Interviewer: What chemical problem does this site pose?

Designer: The target, an HTH hxlR-type domain-containing protein from Trichococcus, presents a long, largely helical surface where aromatic and aliphatic side chains lie among charged groups and backbone oxygens. A binder has to cover the oily parts without stranding the polar ones. All structures and outcomes here are computed, and none has been tested experimentally.

Interviewer: The target sequence is: MLDPLMVFATIFDADIKFAIVSLFLYYPSMSCNDIVRMTGEKKENVITSLWRLQMDTIVVNQIEDDRNCYYSLTSSGTASLKVFSEIADFSERCLK

The starting design, an 87-residue helical minibinder, is: DEEEELEKAIKKKFKEDNKRLRKVLKKLLKLVVELLEVRKKNKDGEDDEEEKELKKELKEALSELKAIQKDMPELFDEFEKALEEEQ

That design is the reference until something outranks it. What does the first step, L25I+V32F, do?

Designer: It ranks worse. In the reference, binder Leu25 sits among target Phe8, Phe18, Phe84 and Ile87, while Val32, further along helix 1, meets target Phe90, Ser91 and Cys94. The variant cannot be placed reliably. Altered branching or added bulk could spoil the fit, but the two effects are inseparable here.

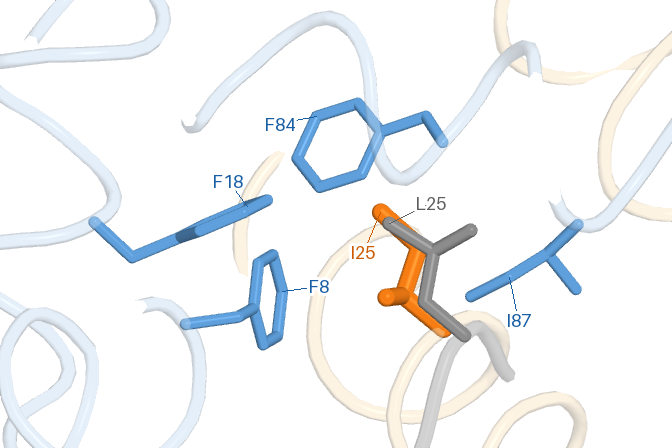
L25I beside target Phe8, Phe18, Phe84 and Ile87, with the old side chain gray, the new one orange and target residues blue. Only one of the repeated predictions is pictured each time, with dashes for its possible hydrogen bonds; the description keeps to bonds found in a majority of the models.

Interviewer: And R22S, also in helix 1?

Designer: Predicted affinity decreases. Binder Arg22 hydrogen-bonds to the backbone of target Phe12 and Asp13, forms a salt bridge with Asp15 and lies against Phe18. The serine variant's pose is uncertain; serine is probably too short to span that region.

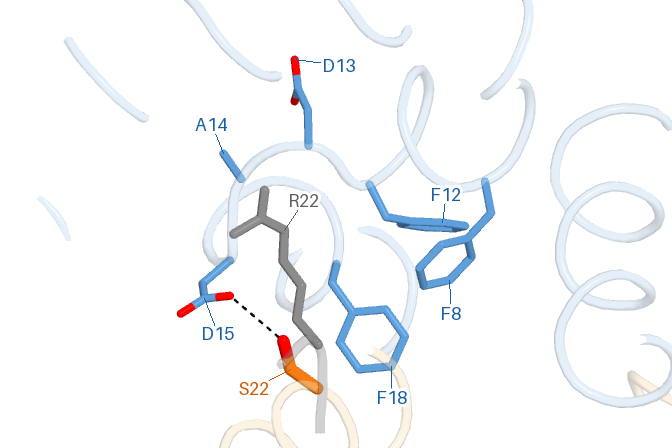
R22S with target Phe12, Asp13, Asp15 and Phe18.

Interviewer: How does F76D fare, in the loop before helix 3?

Designer: It is predicted to be deleterious. Binder Phe76 rests against target Leu23, Tyr26, Tyr27 and Met38. No dependable binding mode emerges with aspartate, whose charge would plausibly be costly to bury among those residues.

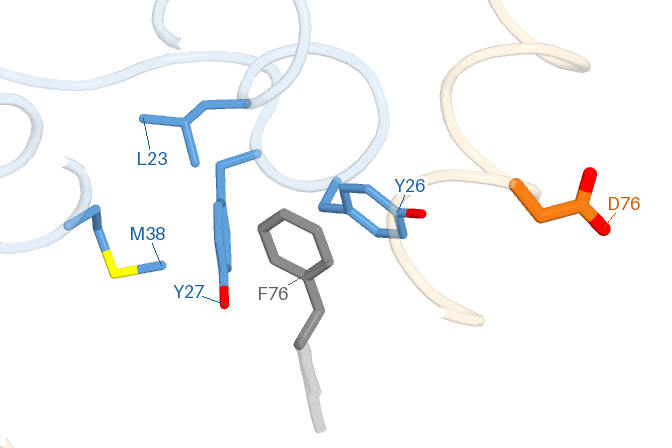
F76D laid onto the earlier design's pose, near target Leu23, Tyr26, Tyr27 and Met38.

Interviewer: What about L29M+K55R?

Designer: The pair is predicted to be neutral, so it is not kept. Binder Met29 retains leucine's contacts with target Phe8 and Ile87 and reaches Pro4 and Leu5. In helix 2, Arg55 stays against target Leu95 and adds hydrogen bonds to the backbone of Cys94 and Leu95, while binder Leu83 loses target Arg37. Extra contacts need not improve a design.

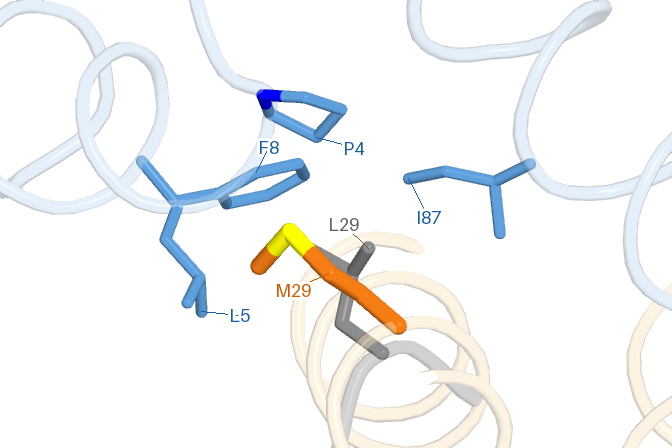
L29M with target Pro4, Leu5, Phe8 and Ile87.

Interviewer: Where does R22Q+L36F land?

Designer: It ranks worse, with no trustworthy pose. Glutamine cannot reproduce binder Arg22's salt bridge to target Asp15, and phenylalanine enlarges binder Leu36 where it meets target Phe90. Either could be responsible.

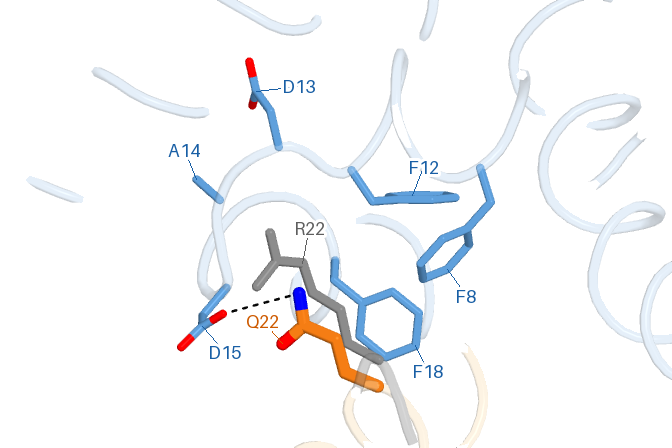
R22Q with target Phe12, Asp13, Asp15 and Phe18.

Interviewer: And V32P+L35K?

Designer: That is expected to be a weaker binder. Binder Val32 and Leu35 both touch target Cys94, and the variant's placement is unresolved. Proline tends to disrupt a helix, and lysine brings charge to a nonpolar contact, so both are suspects.

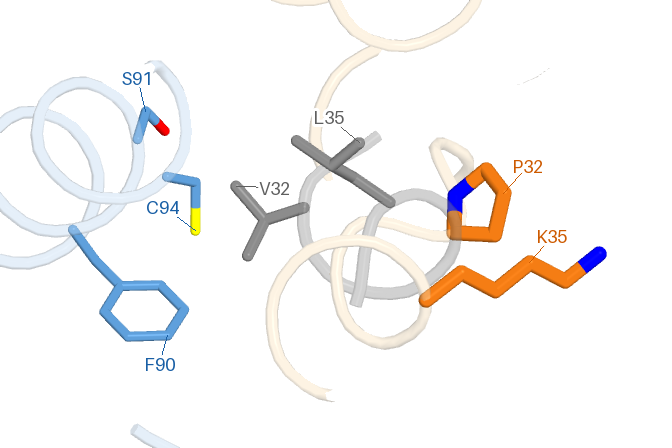
V32P+L35K laid onto the earlier design's pose, near target Phe90, Ser91 and Cys94.

Interviewer: What happens with R22H+M72A?

Designer: It ranks about level, and the reference stays. Binder His22 keeps the hydrogen bond to target Phe12's backbone, touches Phe18 and hydrogen-bonds to Asp15, while binder Lys26 picks up a salt bridge to that aspartate. These may compensate for losing arginine. Binder Met72 only grazes target Tyr26, and Ala72 has no lasting contact.

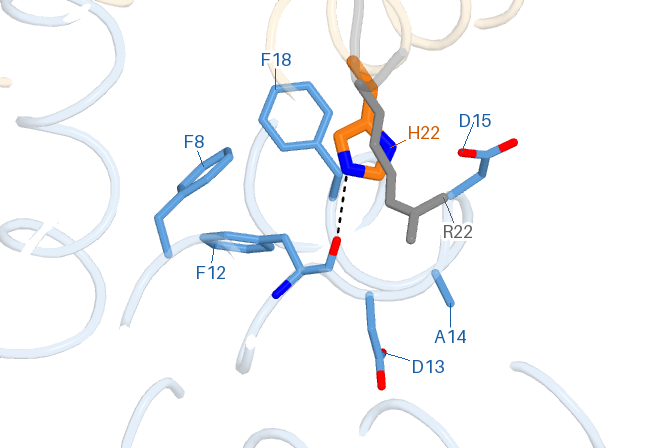
R22H with target Phe12, Asp15 and Phe18.

Interviewer: And R22Y alone?

Designer: Predicted affinity is essentially unchanged, and the edit is not adopted. Binder Tyr22 loses the salt bridge but still hydrogen-bonds to target Phe12's backbone, and its ring lies against Phe8, Ala14, Asp15 and Phe18. This suggests that reaching the backbone and covering the surface can substitute for charge.

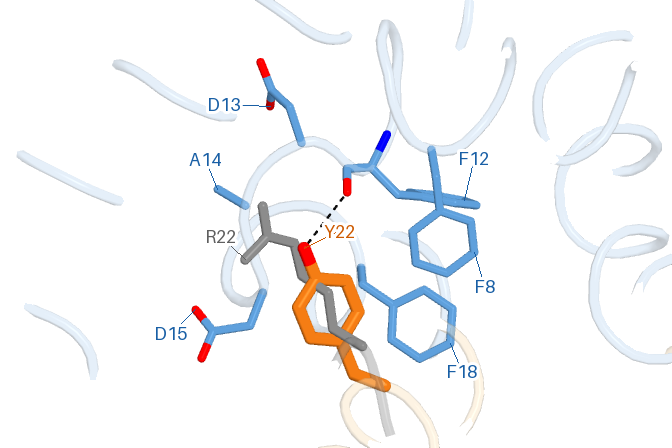
R22Y with target Phe8, Phe12, Asp15 and Phe18.

Interviewer: What does F14M do, earlier in helix 1?

Designer: It is predicted to be deleterious. Binder Phe14 nestles against target Ala19, Leu23, Met38 and Thr39, whereas the methionine variant has no well-defined pose. Both are hydrophobic, so the broad, rigid ring may be what matters.

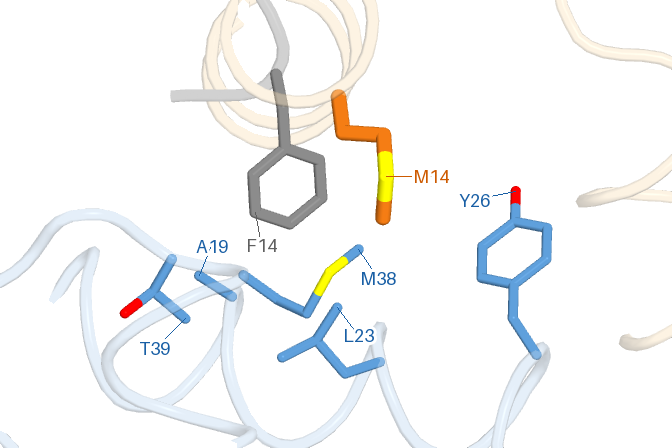
F14M with target Ala19, Leu23, Met38 and Thr39.

Interviewer: How about L65Y+F76A?

Designer: It ranks better and becomes the reference. In helix 2, binder Tyr65 settles against target Ala88, which leucine only brushed. Ala76 gives up target Leu23 and Met38 but keeps Tyr26 and Tyr27, including a backbone hydrogen bond to Tyr27. Binder Phe14, Leu21 and Leu29 gain target Tyr26, Phe84 and Pro4, respectively. Neither edit can claim the gain alone, but the ring at 76 appears dispensable here, which points to charge as aspartate's earlier problem.

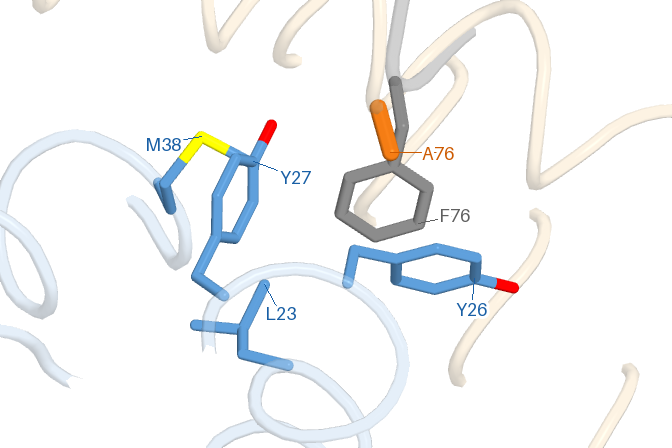
F76A with target Leu23, Tyr26, Tyr27 and Met38.

Interviewer: From that reference, what does R22I+E80F give?

Designer: Predicted affinity decreases sharply, and the pose becomes unreliable. Isoleucine at binder position 22 has no polar group for target Phe12's backbone or Asp15. Phenylalanine also replaces binder Glu80, in helix 3, against target Tyr27, so the blame cannot be divided.

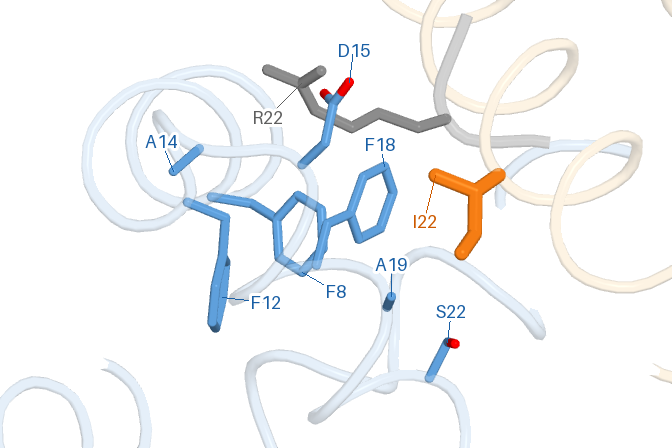
R22I with target Phe12, Ala14, Asp15 and Phe18.

Interviewer: And L58F, in helix 2?

Designer: It ranks far worse. Binder Leu58 fits against target Ser91 and Leu95, and no convincing complex is predicted with phenylalanine. The ring is probably too bulky for that space.

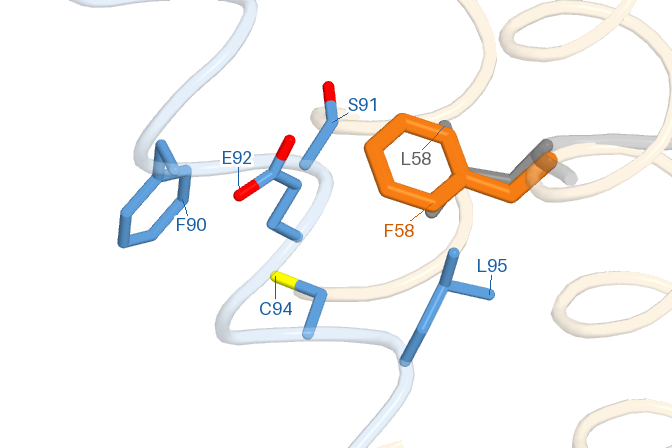
L58F laid onto the earlier design's pose, near target Ser91, Cys94 and Leu95.

Interviewer: What about L28Q, in helix 1?

Designer: It is predicted to be beneficial and is carried forward. Binder Gln28 preserves leucine's contact with target Ile87 and adds a hydrogen bond to Ser91. Binder Val32 loses that serine, while Tyr65 gains target Phe84. Glutamine seems suited to this boundary, with methylenes for the isoleucine and an amide for the hydroxyl.

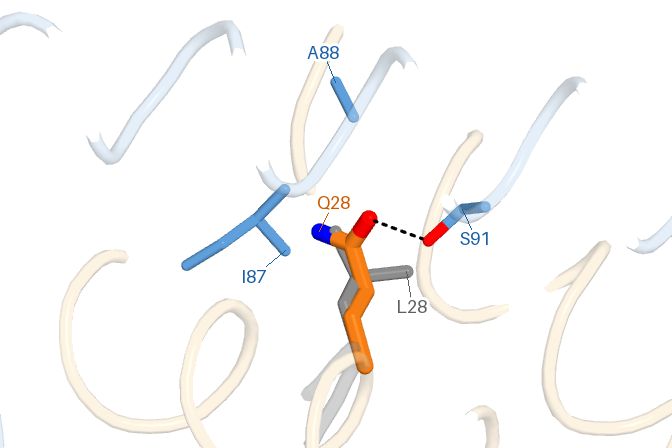
L28Q with target Ile87, Ala88 and Ser91.

Interviewer: How does L21W+F79D compare with that design?

Designer: It is expected to be a much weaker binder. In helix 1, binder Trp21 keeps leucine's partners, target Phe18 and Phe84, and adds target Leu25. In helix 3, Asp79 loses phenylalanine's contact with target Met38. Binder Leu25 and Val32 also lose target Ile87 and Cys94, respectively, so the larger ring may be displacing helix 1, though the pair cannot establish that.

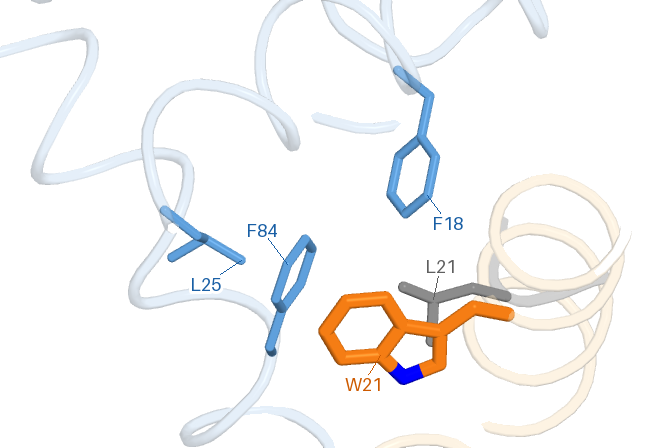
L21W with target Phe18, Leu25 and Phe84.

Interviewer: And L21Y+L58I?

Designer: That ranks far worse. Binder Tyr21 still meets target Phe18 and Phe84, and Ile58 still meets Ser91 and Leu95. Nearby, binder Val32 trades target Cys94 for Ser91, Leu62 loses Ser91 and Tyr65 loses Phe84. The changed shapes may unsettle their neighbors, but the contacts do not readily explain so large a drop.

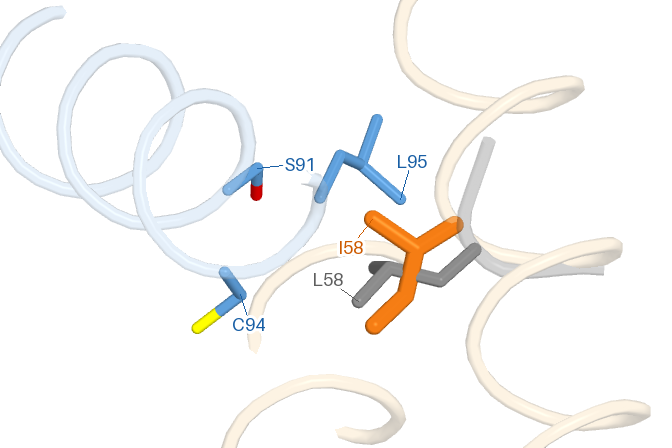
L58I with target Ser91, Cys94 and Leu95.

Interviewer: What comes of F14P+L25D?

Designer: Predicted affinity decreases steeply, with no credible pose. Proline removes binder Phe14's ring from target Leu23 and Met38 and may distort the helix. Aspartate puts a charge where binder Leu25 meets the target's phenylalanine cluster. Either could be enough.

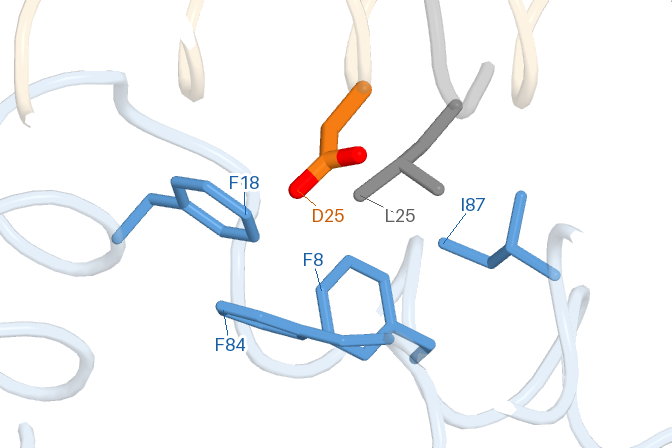
L25D with target Phe8, Phe18, Phe84 and Ile87.

Interviewer: And K15R+F79D?

Designer: This ranks better and becomes the reference. In helix 1, binder Lys15's salt bridge with target Glu41 gives way to hydrogen bonds from Arg15 to the backbone of target Arg37, Met38 and Thr39. Guanidinium is well suited to such clustered carbonyls. Asp79 again has no stable target contact, while binder Met72 gains target Phe84, and binder Pro73 and Leu75 gain target Leu25. Neither edit is isolated, but F79D's tolerance here makes tryptophan the likelier culprit in L21W+F79D.

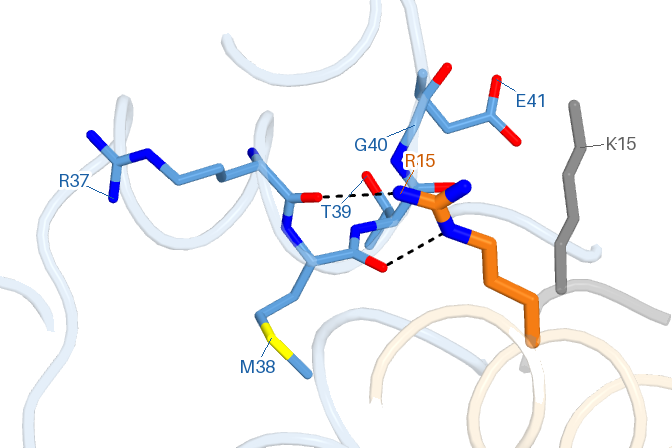
K15R with target Arg37, Met38, Thr39 and Glu41.

Interviewer: What does R22Y+L25I do to that design?

Designer: It is predicted to be strongly deleterious. Binder Tyr22 again keeps the hydrogen bond to target Phe12 without the Asp15 salt bridge. Ile25 retains the target's phenylalanines but loses Ile87, and binder Met72 and Leu75 lose target Phe84 and Leu81, respectively. Since R22Y alone was neutral, suspicion falls on isoleucine, although the surrounding design has changed since then.

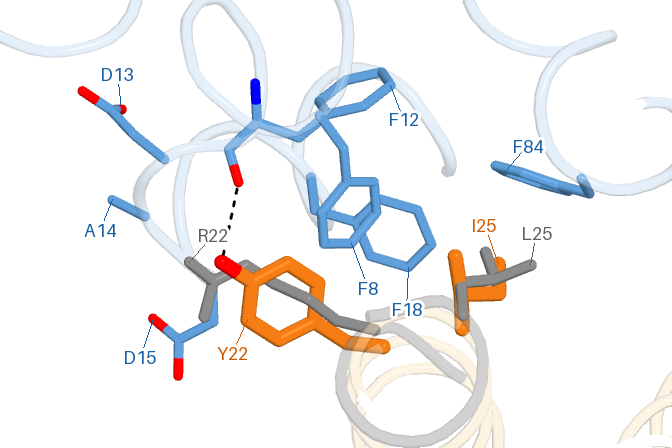
R22Y+L25I with target Phe8, Phe12, Asp15, Phe18 and Phe84.

Interviewer: Which design is best overall?

Designer: The one carrying K15R+L28Q+L65Y+F76A+F79D. It ranks far better than the start, and its interface is predicted with confidence.

Its sequence is: DEEEELEKAIKKKFREDNKRLRKVLKKQLKLVVELLEVRKKNKDGEDDEEEKELKKELKEALSEYKAIQKDMPELADEDEKALEEEQ

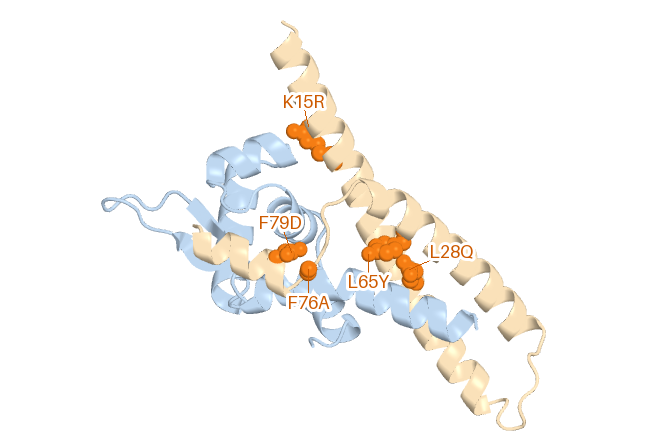
The final complex, with the target pale blue, the binder pale orange and side chains that differ from the start as orange spheres.

Interviewer: So what does this target want from a binder?

Designer: The predictions favor closely fitted hydrophobic side chains along helix 1: phenylalanine at 14 against target Ala19, Leu23 and Tyr26, leucines at 21 and 25 against the phenylalanine cluster, leucine or methionine at 29, and valine at 32. Helix 2 contributes Leu58 by target Leu95 and Tyr65 by Phe84 and Ala88, with the following loop covering target Leu25.

Among the binder's polar positions, they favor glutamine at 28 for target Ser91, a side chain at 22 that reaches target Phe12's backbone, as arginine, histidine and tyrosine do, and, on paired evidence, arginine at 15 for the backbone around target Met38.

They disfavor serine at 22, methionine at 14, aspartate at 76 and phenylalanine at 58. Paired edits also caution against aromatic rings at 21, isoleucine or aspartate at 25, and proline within helix 1. Matching the local shape and supplying hydrogen bonds appears to count for more than adding hydrophobic bulk.